# A nanobody at the helix and strand of a bacterial ferredoxin

The starting design was a nanobody whose CDR2 and CDR3 loops lay against a helix and a strand of its target, a (2Fe-2S) ferredoxin domain-containing protein from Bdellovibrionales.

Target: MKKEVTSWSKRAVFVCTKCSKEIAPSELSNTENVAENLKNYLKAELRSKSLSKEIRVMTSSCLGACPKGEQAIAVIDSDNSTTQTVIICHPEKDKTEILDFISR

Starting design: QVQLQESGGGLVQAGGSLRLSCAASGSILSRYTIGWYRQAPGKEREFVAGITLVGRTDYADSVKGRFTISRDNDTVYLQMNSLKPEDTAVYYCAASFSLRPERPERYLYWGQGTQVTVSS

Here is the predicted structure of the unmutated complex.
């Protein structure tokens, strides 16, 4: 088994693809690629802030949370200065608040 | 496991003010969205005010302009001004990881409540 250092220095963010599929279509302006669109939004905004090397955003299937009708996002810090957190949110309405949280 | 404790309730004359506090044991409140809810006798529990884990505040229309939620280190406060008899209720603080403070079903931990009574 070979060990390597991760490419991000501060934080990994995982957007759950399973949770996105359980959000009521009436809650969404775009029902296609919900988790991917949120990931792409966050990656683009982090790049514009020069944070893309520090903070990596990825998608993941199950995160172990079960937030019926809402989006789950796991936030994992490299230095473990805070507890690892799963945030329950709306993938469209809360995206700027999510960006603010993960950018800190 | 988080245990929440409200304080600051009591009896006050209409037009008066009270400041409620919410404190936790076993964790740090700044990691949570904190909501204040209230329940009057014979009514359903209703959302009053919330502060998200990133600091965004939200208020029920019935209290907007009179109540202010804030956070100081590990304590969340609800400043209640211009109190009316219809504000009489048991007030609860609650904690969640949701960015939607008005969704009561998302709250993981609830305090025991503190009575606020506003006399005319």
């Amino acid at each position: 088994m070979k060990k390597e250092v991760t490419s991000w220095s501060k934080r990994a963010v995982f957007v759950c693809t399973k949770c996105s599929k359980e959000i009521a279509p009436s809650e969404l302006s775009n029902t296609e690629n919900v988790a991917e669109n949120l990931k792409n939004y966050l990656k683009a905004e982090l790049r514009s802030k020069s944070l893309s090397k520090e903070i990596r955003v990825m998608t993941s299937s199950c995160l172990g949370a079960c937030p019926k009708g809402e989006q789950a996002i796991a936030v994992i810090d490299s230095d473990n200065s805070t507890t690892q957190t799963v945030i329950i949110c709306h993938p469209e309405k809360d995206k700027t608040e999510i960006l603010d949280f993960i950018s800190r | 496991q988080v245990q929440l404790q409200e304080s600051g309730g009591g009896l006050v004359q209409a037009g008066g003010s009270l400041r409620l506090s919410c404190a936790a044991s076993g964790s740090i409140l700044s990691r949570y969205t904190i909501g204040w809810y209230r329940q009057a006798p014979g009514k359903e529990r209703e959302f009053v005010a919330g502060i998200t884990l990133v600091g965004r505040t939200d208020y029920a229309d019935s209290v907007k302009g009179r109540f202010t939620i804030s956070r100081d280190n590990d304590t969340v406060y609800l400043q209640m001004n211009s109190l009316k008899p219809e504000d009489t209720a048991v007030y609860y603080c609650a904690a969640s990881f949701s960015l939607r403070p008005e969704r009561p079903e998302r709250y993981l931990y609830w305090g025991q409540g503190t009575q606020v009574t506003v006399s005319s």

All structures and effects described here came from a computational assessment of the interface, not from measurement. Numbering is sequential along each chain, with no antibody scheme, and residues are the binder's unless assigned to the target.

In CDR2, Thr52, Leu53, Val54 and Arg56 covered Glu97 and Phe101 of the target helix. In CDR3, Leu99 sat between helix and strand, while Arg106 reached Glu70 in a target loop. Each step introduced swaps into the parent, the best design up to that point.

## The helix face and the strand edge

The first step combined Leu53Phe and Arg56Asn. Leu53 had rested on target Phe101, and Arg56 had formed a salt bridge with target Glu97. Predicted binding was weaker, and no reliable pose emerged. Loss of the charge pair was a plausible cause, though the bulkier ring may have contributed.

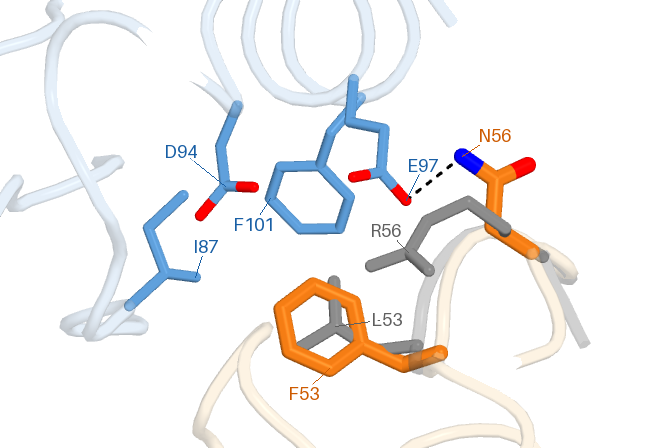
Leu53Phe and Arg56Asn near target Glu97 and Phe101, with old side chains gray, new ones orange and target residues blue. Here and below, any dashes link polar atoms that lie close in one sampled model; the text goes by what most predictions agree on, which may be fewer bonds.

Next came Val54Thr, Phe97His and Leu108Asp. Val54 had touched target Glu97, Phe101 and Arg104, Phe97 had leaned on target Thr85, and Leu108 had no lasting partner. The modelled interface improved, making this the parent. Thr54 hydrogen-bonded to target Glu97, although Thr52 stopped packing there. His97 bonded to the backbone of target Val86 and paired main chains with target Ile88. These polar contacts probably helped, but no swap could be credited alone.

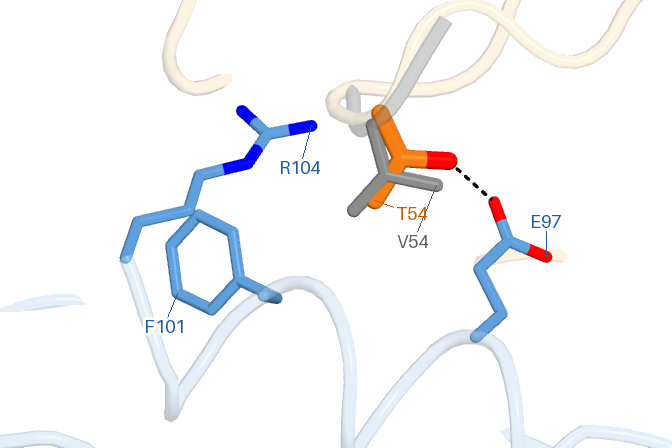
Val54Thr beside target Glu97, Phe101 and Arg104.

Ser96Ala and Pro104Glu changed CDR3 residues that made no persistent contact. Computed binding went up, and both swaps were kept. Neither new residue engaged the target, while the His97 bond to target Val86 and the Ser98 packing on target Ile88 faded. The contacts did not explain the gain.

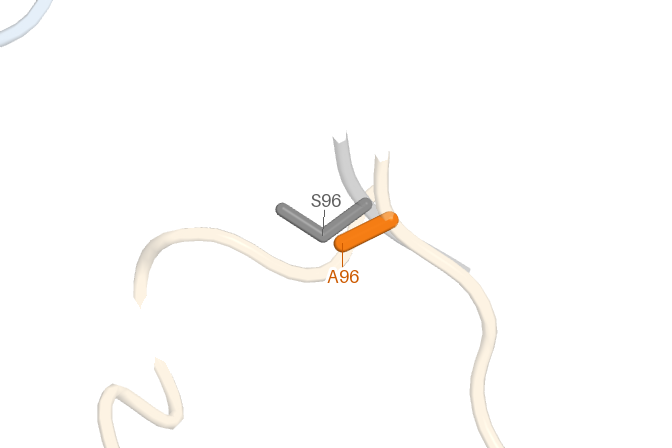
Ser96Ala, with no target residue near enough to draw.

Thr54Ile was paired with Arg106Leu. Thr54 had hydrogen-bonded to target Glu97, and Arg106 had engaged the target's Pro67, Lys68 backbone and Glu70. The modelled interaction got weaker. Ile54 spread onto target Asp100, and Leu106 settled on target Ile88. Arg100 picked up a salt bridge to target Glu70, but the binder's acidic Glu105 also drew close to it. Extra packing apparently did not repay the lost polar bonds.

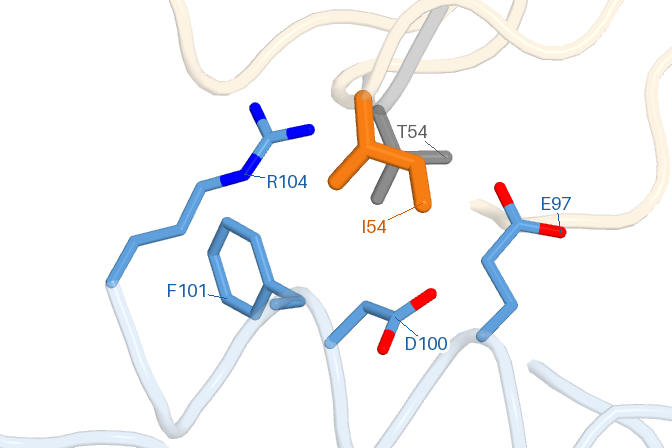
Thr54Ile among target Glu97, Asp100, Phe101 and Arg104.

## Between helix and strand

Leu99Arg came with Arg106Gln. Leu99 had nestled against target Ile87, Cys89, Asp94 and Glu97, its backbone bonded to that of target Ile88, while Arg106 had paired with target Glu70. Predicted binding was far weaker, and the nanobody could not be placed with confidence. A charge probably suited the partly nonpolar site poorly despite the nearby acids, and glutamine could not form a salt bridge.

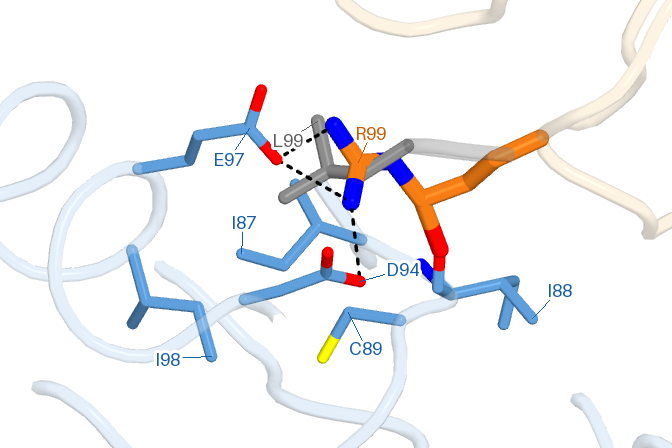
Leu99Arg near target Ile87, Cys89, Asp94 and Glu97.

The following step made Leu53Phe, Thr54Tyr and Ser98Met. Leu53 had touched target Ile87 and Phe101, Thr54 had bonded to the helix, and Ser98 had grazed target Ile88. Computed binding went down sharply, leaving no dependable pose. Adjacent aromatic rings may have crowded the helix face.

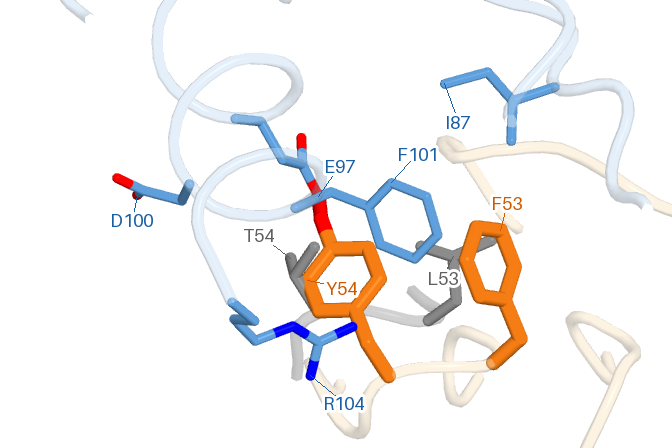
Thr54Tyr and Leu53Phe near target Ile87, Glu97 and Phe101.

Arg56Tyr, Leu99Val and Arg100Trp replaced, respectively, the salt-bridge partner of target Glu97, the leucine against target Ile87 and an arginine near the like-charged target Lys93. By the model, this variant was much less likely to bind. Its placement was uncertain, so the lost charge pair, shorter side chain and added bulk all remained possible causes.

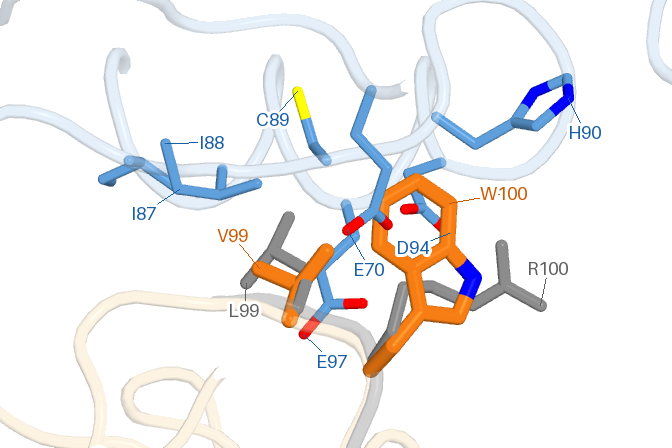
Leu99Val and Arg100Trp laid onto the earlier design's pose, near target Ile87, His90 and Asp94.

## The acidic loop and the end of the helix

Leu53Phe and Thr54Ile were then joined by Arg103Lys. The old CDR2 residues had shared target Phe101, and Arg103 had formed a salt bridge with target Glu70. The modelled interface deteriorated greatly. Phe53 kept leucine's partners, Ile54 packed more widely but lost threonine's hydrogen bonds, and Lys103 hardly reached target Glu70. Polar losses at both sites probably mattered.

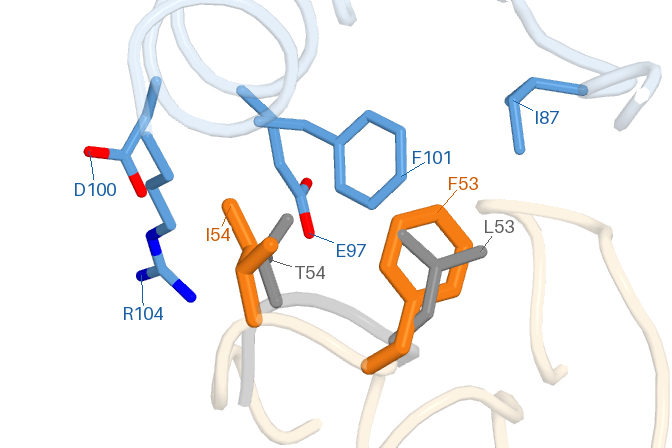
Thr54Ile and Leu53Phe beside target Ile87, Glu97, Phe101 and Arg104.

Arg103Ala alone removed the same partner of target Glu70. Predicted binding was much weaker, with no trustworthy pose. This single swap showed the arginine's importance in the model, most likely through its salt bridge.

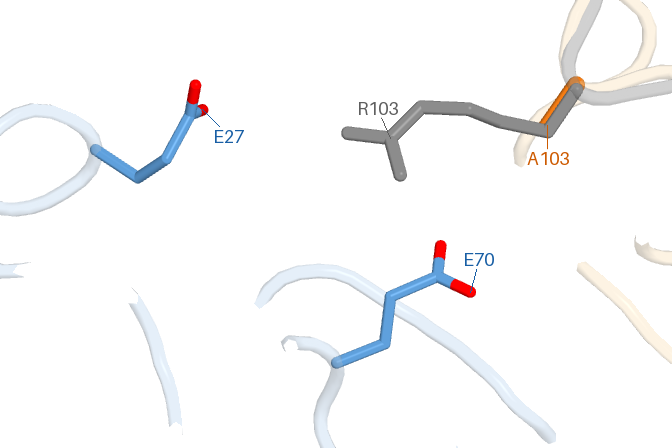
Arg103Ala near target Glu27 and Glu70.

Thr54Val and Asp108Leu restored starting residues. Thr54 had hydrogen-bonded to target Glu97 and Arg104, whereas Asp108 had no regular contact. Computed binding went down. Val54 lay along the helix without those bonds, and Leu108 stayed unengaged. Since valine resembles threonine in shape, the missing hydroxyl was the likelier cause, although an indirect effect of position 108 remained possible.

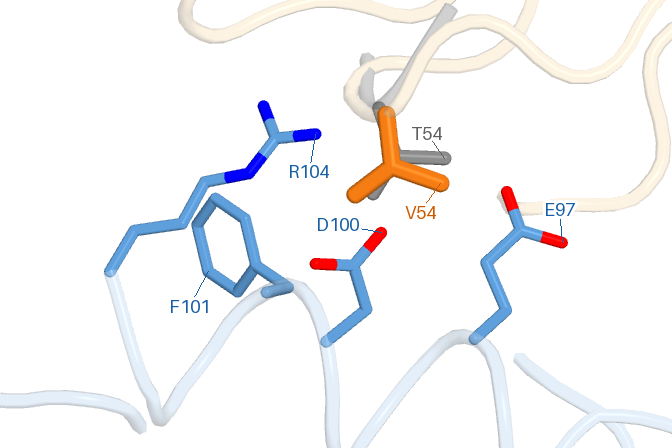
Thr54Val among target Glu97, Asp100, Phe101 and Arg104.

## CDR3 along the strand

His97Ser and Leu99Ser shortened residues that had rested on target Thr85 and Ile87, respectively, each bonding through its backbone to target Ile88. The modelled interaction got far weaker, and no clear pose was found. Serine can make the same backbone bonds, which suggested that the pairing needed side-chain packing for support.

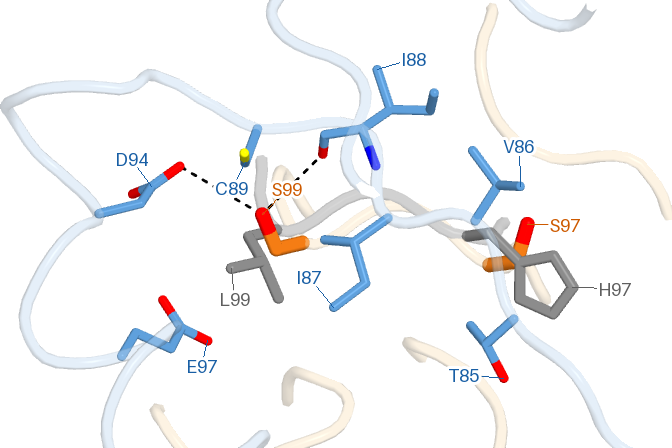
Leu99Ser and His97Ser along target Thr85 to Cys89.

Leu99Lys and Arg106Tyr altered the leucine against target Ile87 and Cys89 and an arginine paired with target Glu70. Computed binding dropped steeply, with no convincing placement. Partly burying a charge while giving up a salt bridge offered a likely explanation.

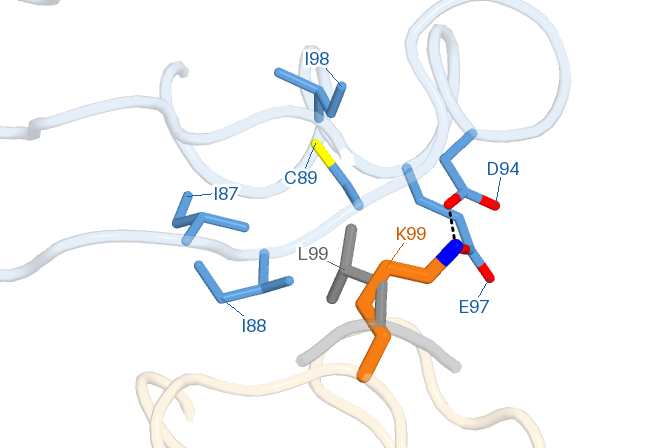
Leu99Lys near target Ile87, Cys89, Asp94 and Glu97.

Ser98Tyr, Arg100Tyr and Arg106Asn came together. Ser98 had brushed target Ile88, Arg100 had neighboured target Lys93, and Arg106 had held target Glu70. The modelled interface deteriorated severely, and the pose was unresolved. The rings may have disturbed CDR3, and asparagine lacked arginine's reach and charge.

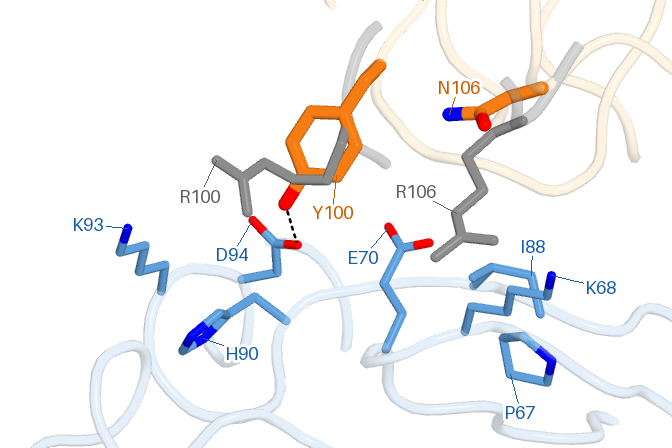
Arg100Tyr and Arg106Asn near target Lys68, Glu70, Lys93 and Asp94.

Ser98Asp changed only the serine that skimmed target Ile88. Predicted binding was weaker. Although His97 regained its bond to target Val86, Asp98 lay close to target Glu70, so repulsion between the carboxylates was the probable cost.

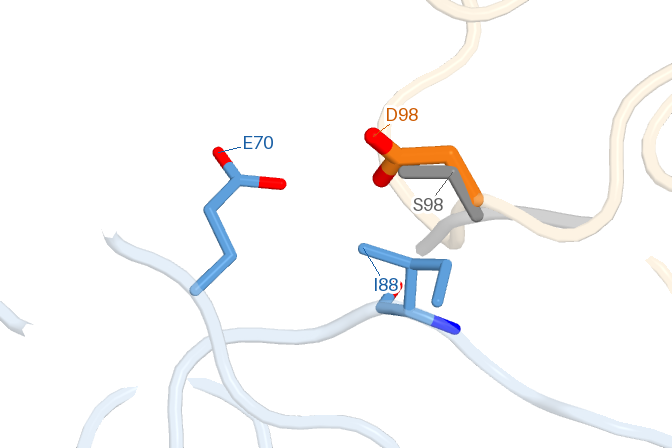
Ser98Asp beside target Glu70 and Ile88.

Leu99Met and Arg106Ser replaced the leucine between helix and strand and the arginine spanning target Pro67, Lys68 and Glu70. The variant was less likely to bind, by the model. Met99 retained leucine's contacts and added target Ile98 and Phe101. Ser106 scarcely met target Glu70, against which Arg103 now packed. The loss was milder than with other swaps at position 99, suggesting that methionine fitted tolerably and the missing salt bridge was costly.

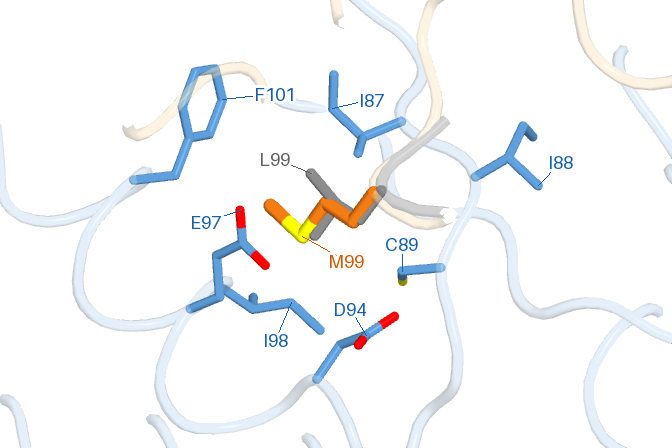
Leu99Met among target Ile87, Cys89, Ile98 and Phe101.

Ile28Thr, at a CDR1 position with no stable contact, accompanied Ser98Met at the fringe of target Ile88. Predicted binding was stronger, and this became the parent. Met98 packed against target Ile88, and Arg31 gained a hydrogen bond to target Thr85. Better nonpolar cover, an adjusted CDR1 or both may have helped. The earlier loss involving Met98 therefore probably arose from its aromatic companions.

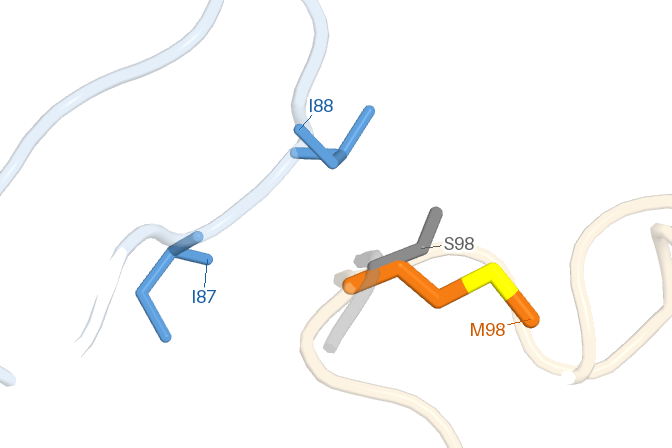
Ser98Met beside target Ile87 and Ile88.

Leu99Asn put a polar residue of similar size where leucine had met target Ile87, Cys89, Asp94 and Glu97. The modelled interaction got much weaker, and no reliable pose remained. Made alone, this swap gave the clearest sign that the site preferred a nonpolar side chain.

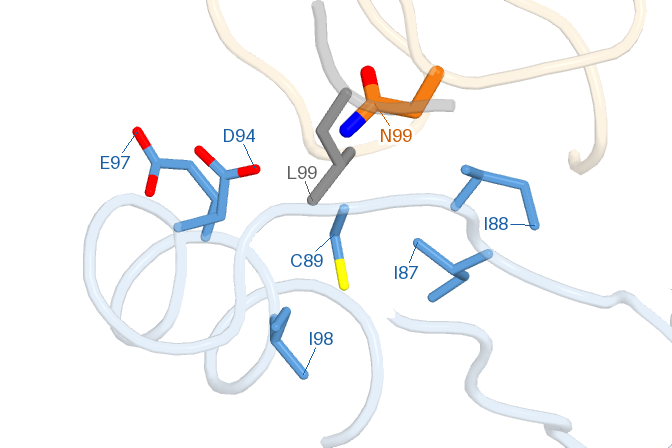
Leu99Asn near target Ile87, Cys89, Asp94 and Glu97.

Arg100Asn removed an arginine that, in this parent, formed a salt bridge with target Asp94. Computed binding went up, and the swap was kept. Asn100 had no consistent partner, so new contacts did not explain the gain. Removing positive charge near target Lys93, a neighbour in earlier parents, may have helped.

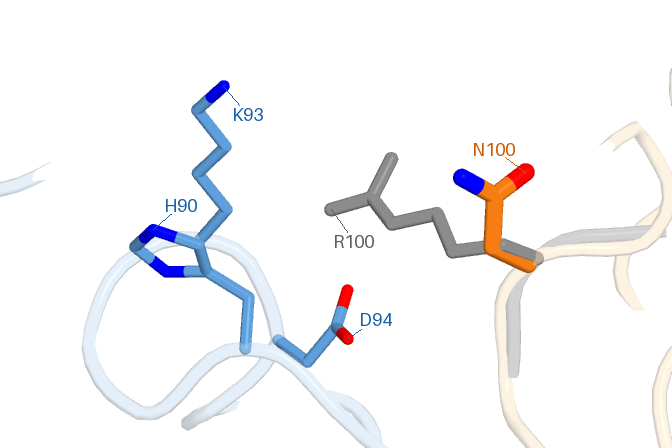
Arg100Asn near target His90, Lys93 and Asp94.

## The interface as a whole

The best design carried Ile28Thr, Val54Thr, Ser96Ala, Phe97His, Ser98Met, Arg100Asn, Pro104Glu and Leu108Asp. Its predicted binding was far stronger than the starting design's, and its interface was modelled with moderate confidence.

Final design: QVQLQESGGGLVQAGGSLRLSCAASGSTLSRYTIGWYRQAPGKEREFVAGITLTGRTDYADSVKGRFTISRDNDTVYLQMNSLKPEDTAVYYCAAAHMLNPEREERYDYWGQGTQVTVSS

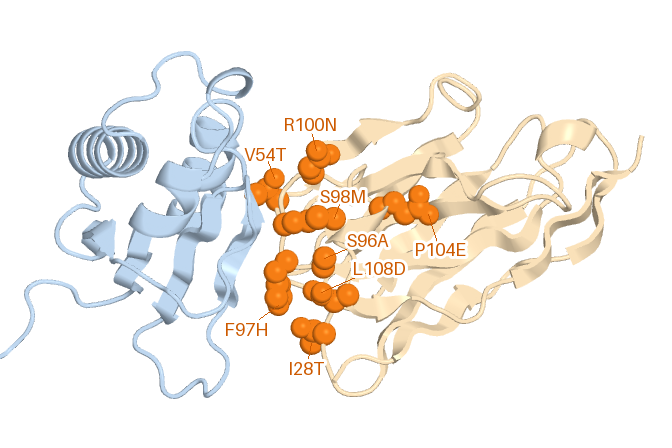
The final complex, with the target pale blue, the binder pale orange and side chains that differ from the start as orange spheres.

The predictions favored a nonpolar centre bordered by well-placed polar groups. Along the target strand, this meant leucine at binder position 99, with His97 and Met98 alongside and backbone pairing to target Ile88. On the helix, they favored Leu53 against target Phe101, with the hydroxyls of Thr52 and Thr54 and the charge of Arg56 around target Glu97. Arginines at 103 and 106 suited target Glu70, Arg31 reached target Asp77 and Thr85, and position 100 did better with neutral asparagine than with arginine.

Single swaps argued against a polar residue at 99, an acid at 98 and truncation of Arg103. Combined swaps argued, less directly, against aromatic rings at 53 and 54, a purely nonpolar side chain at 54, and replacement of Arg56 or Arg106.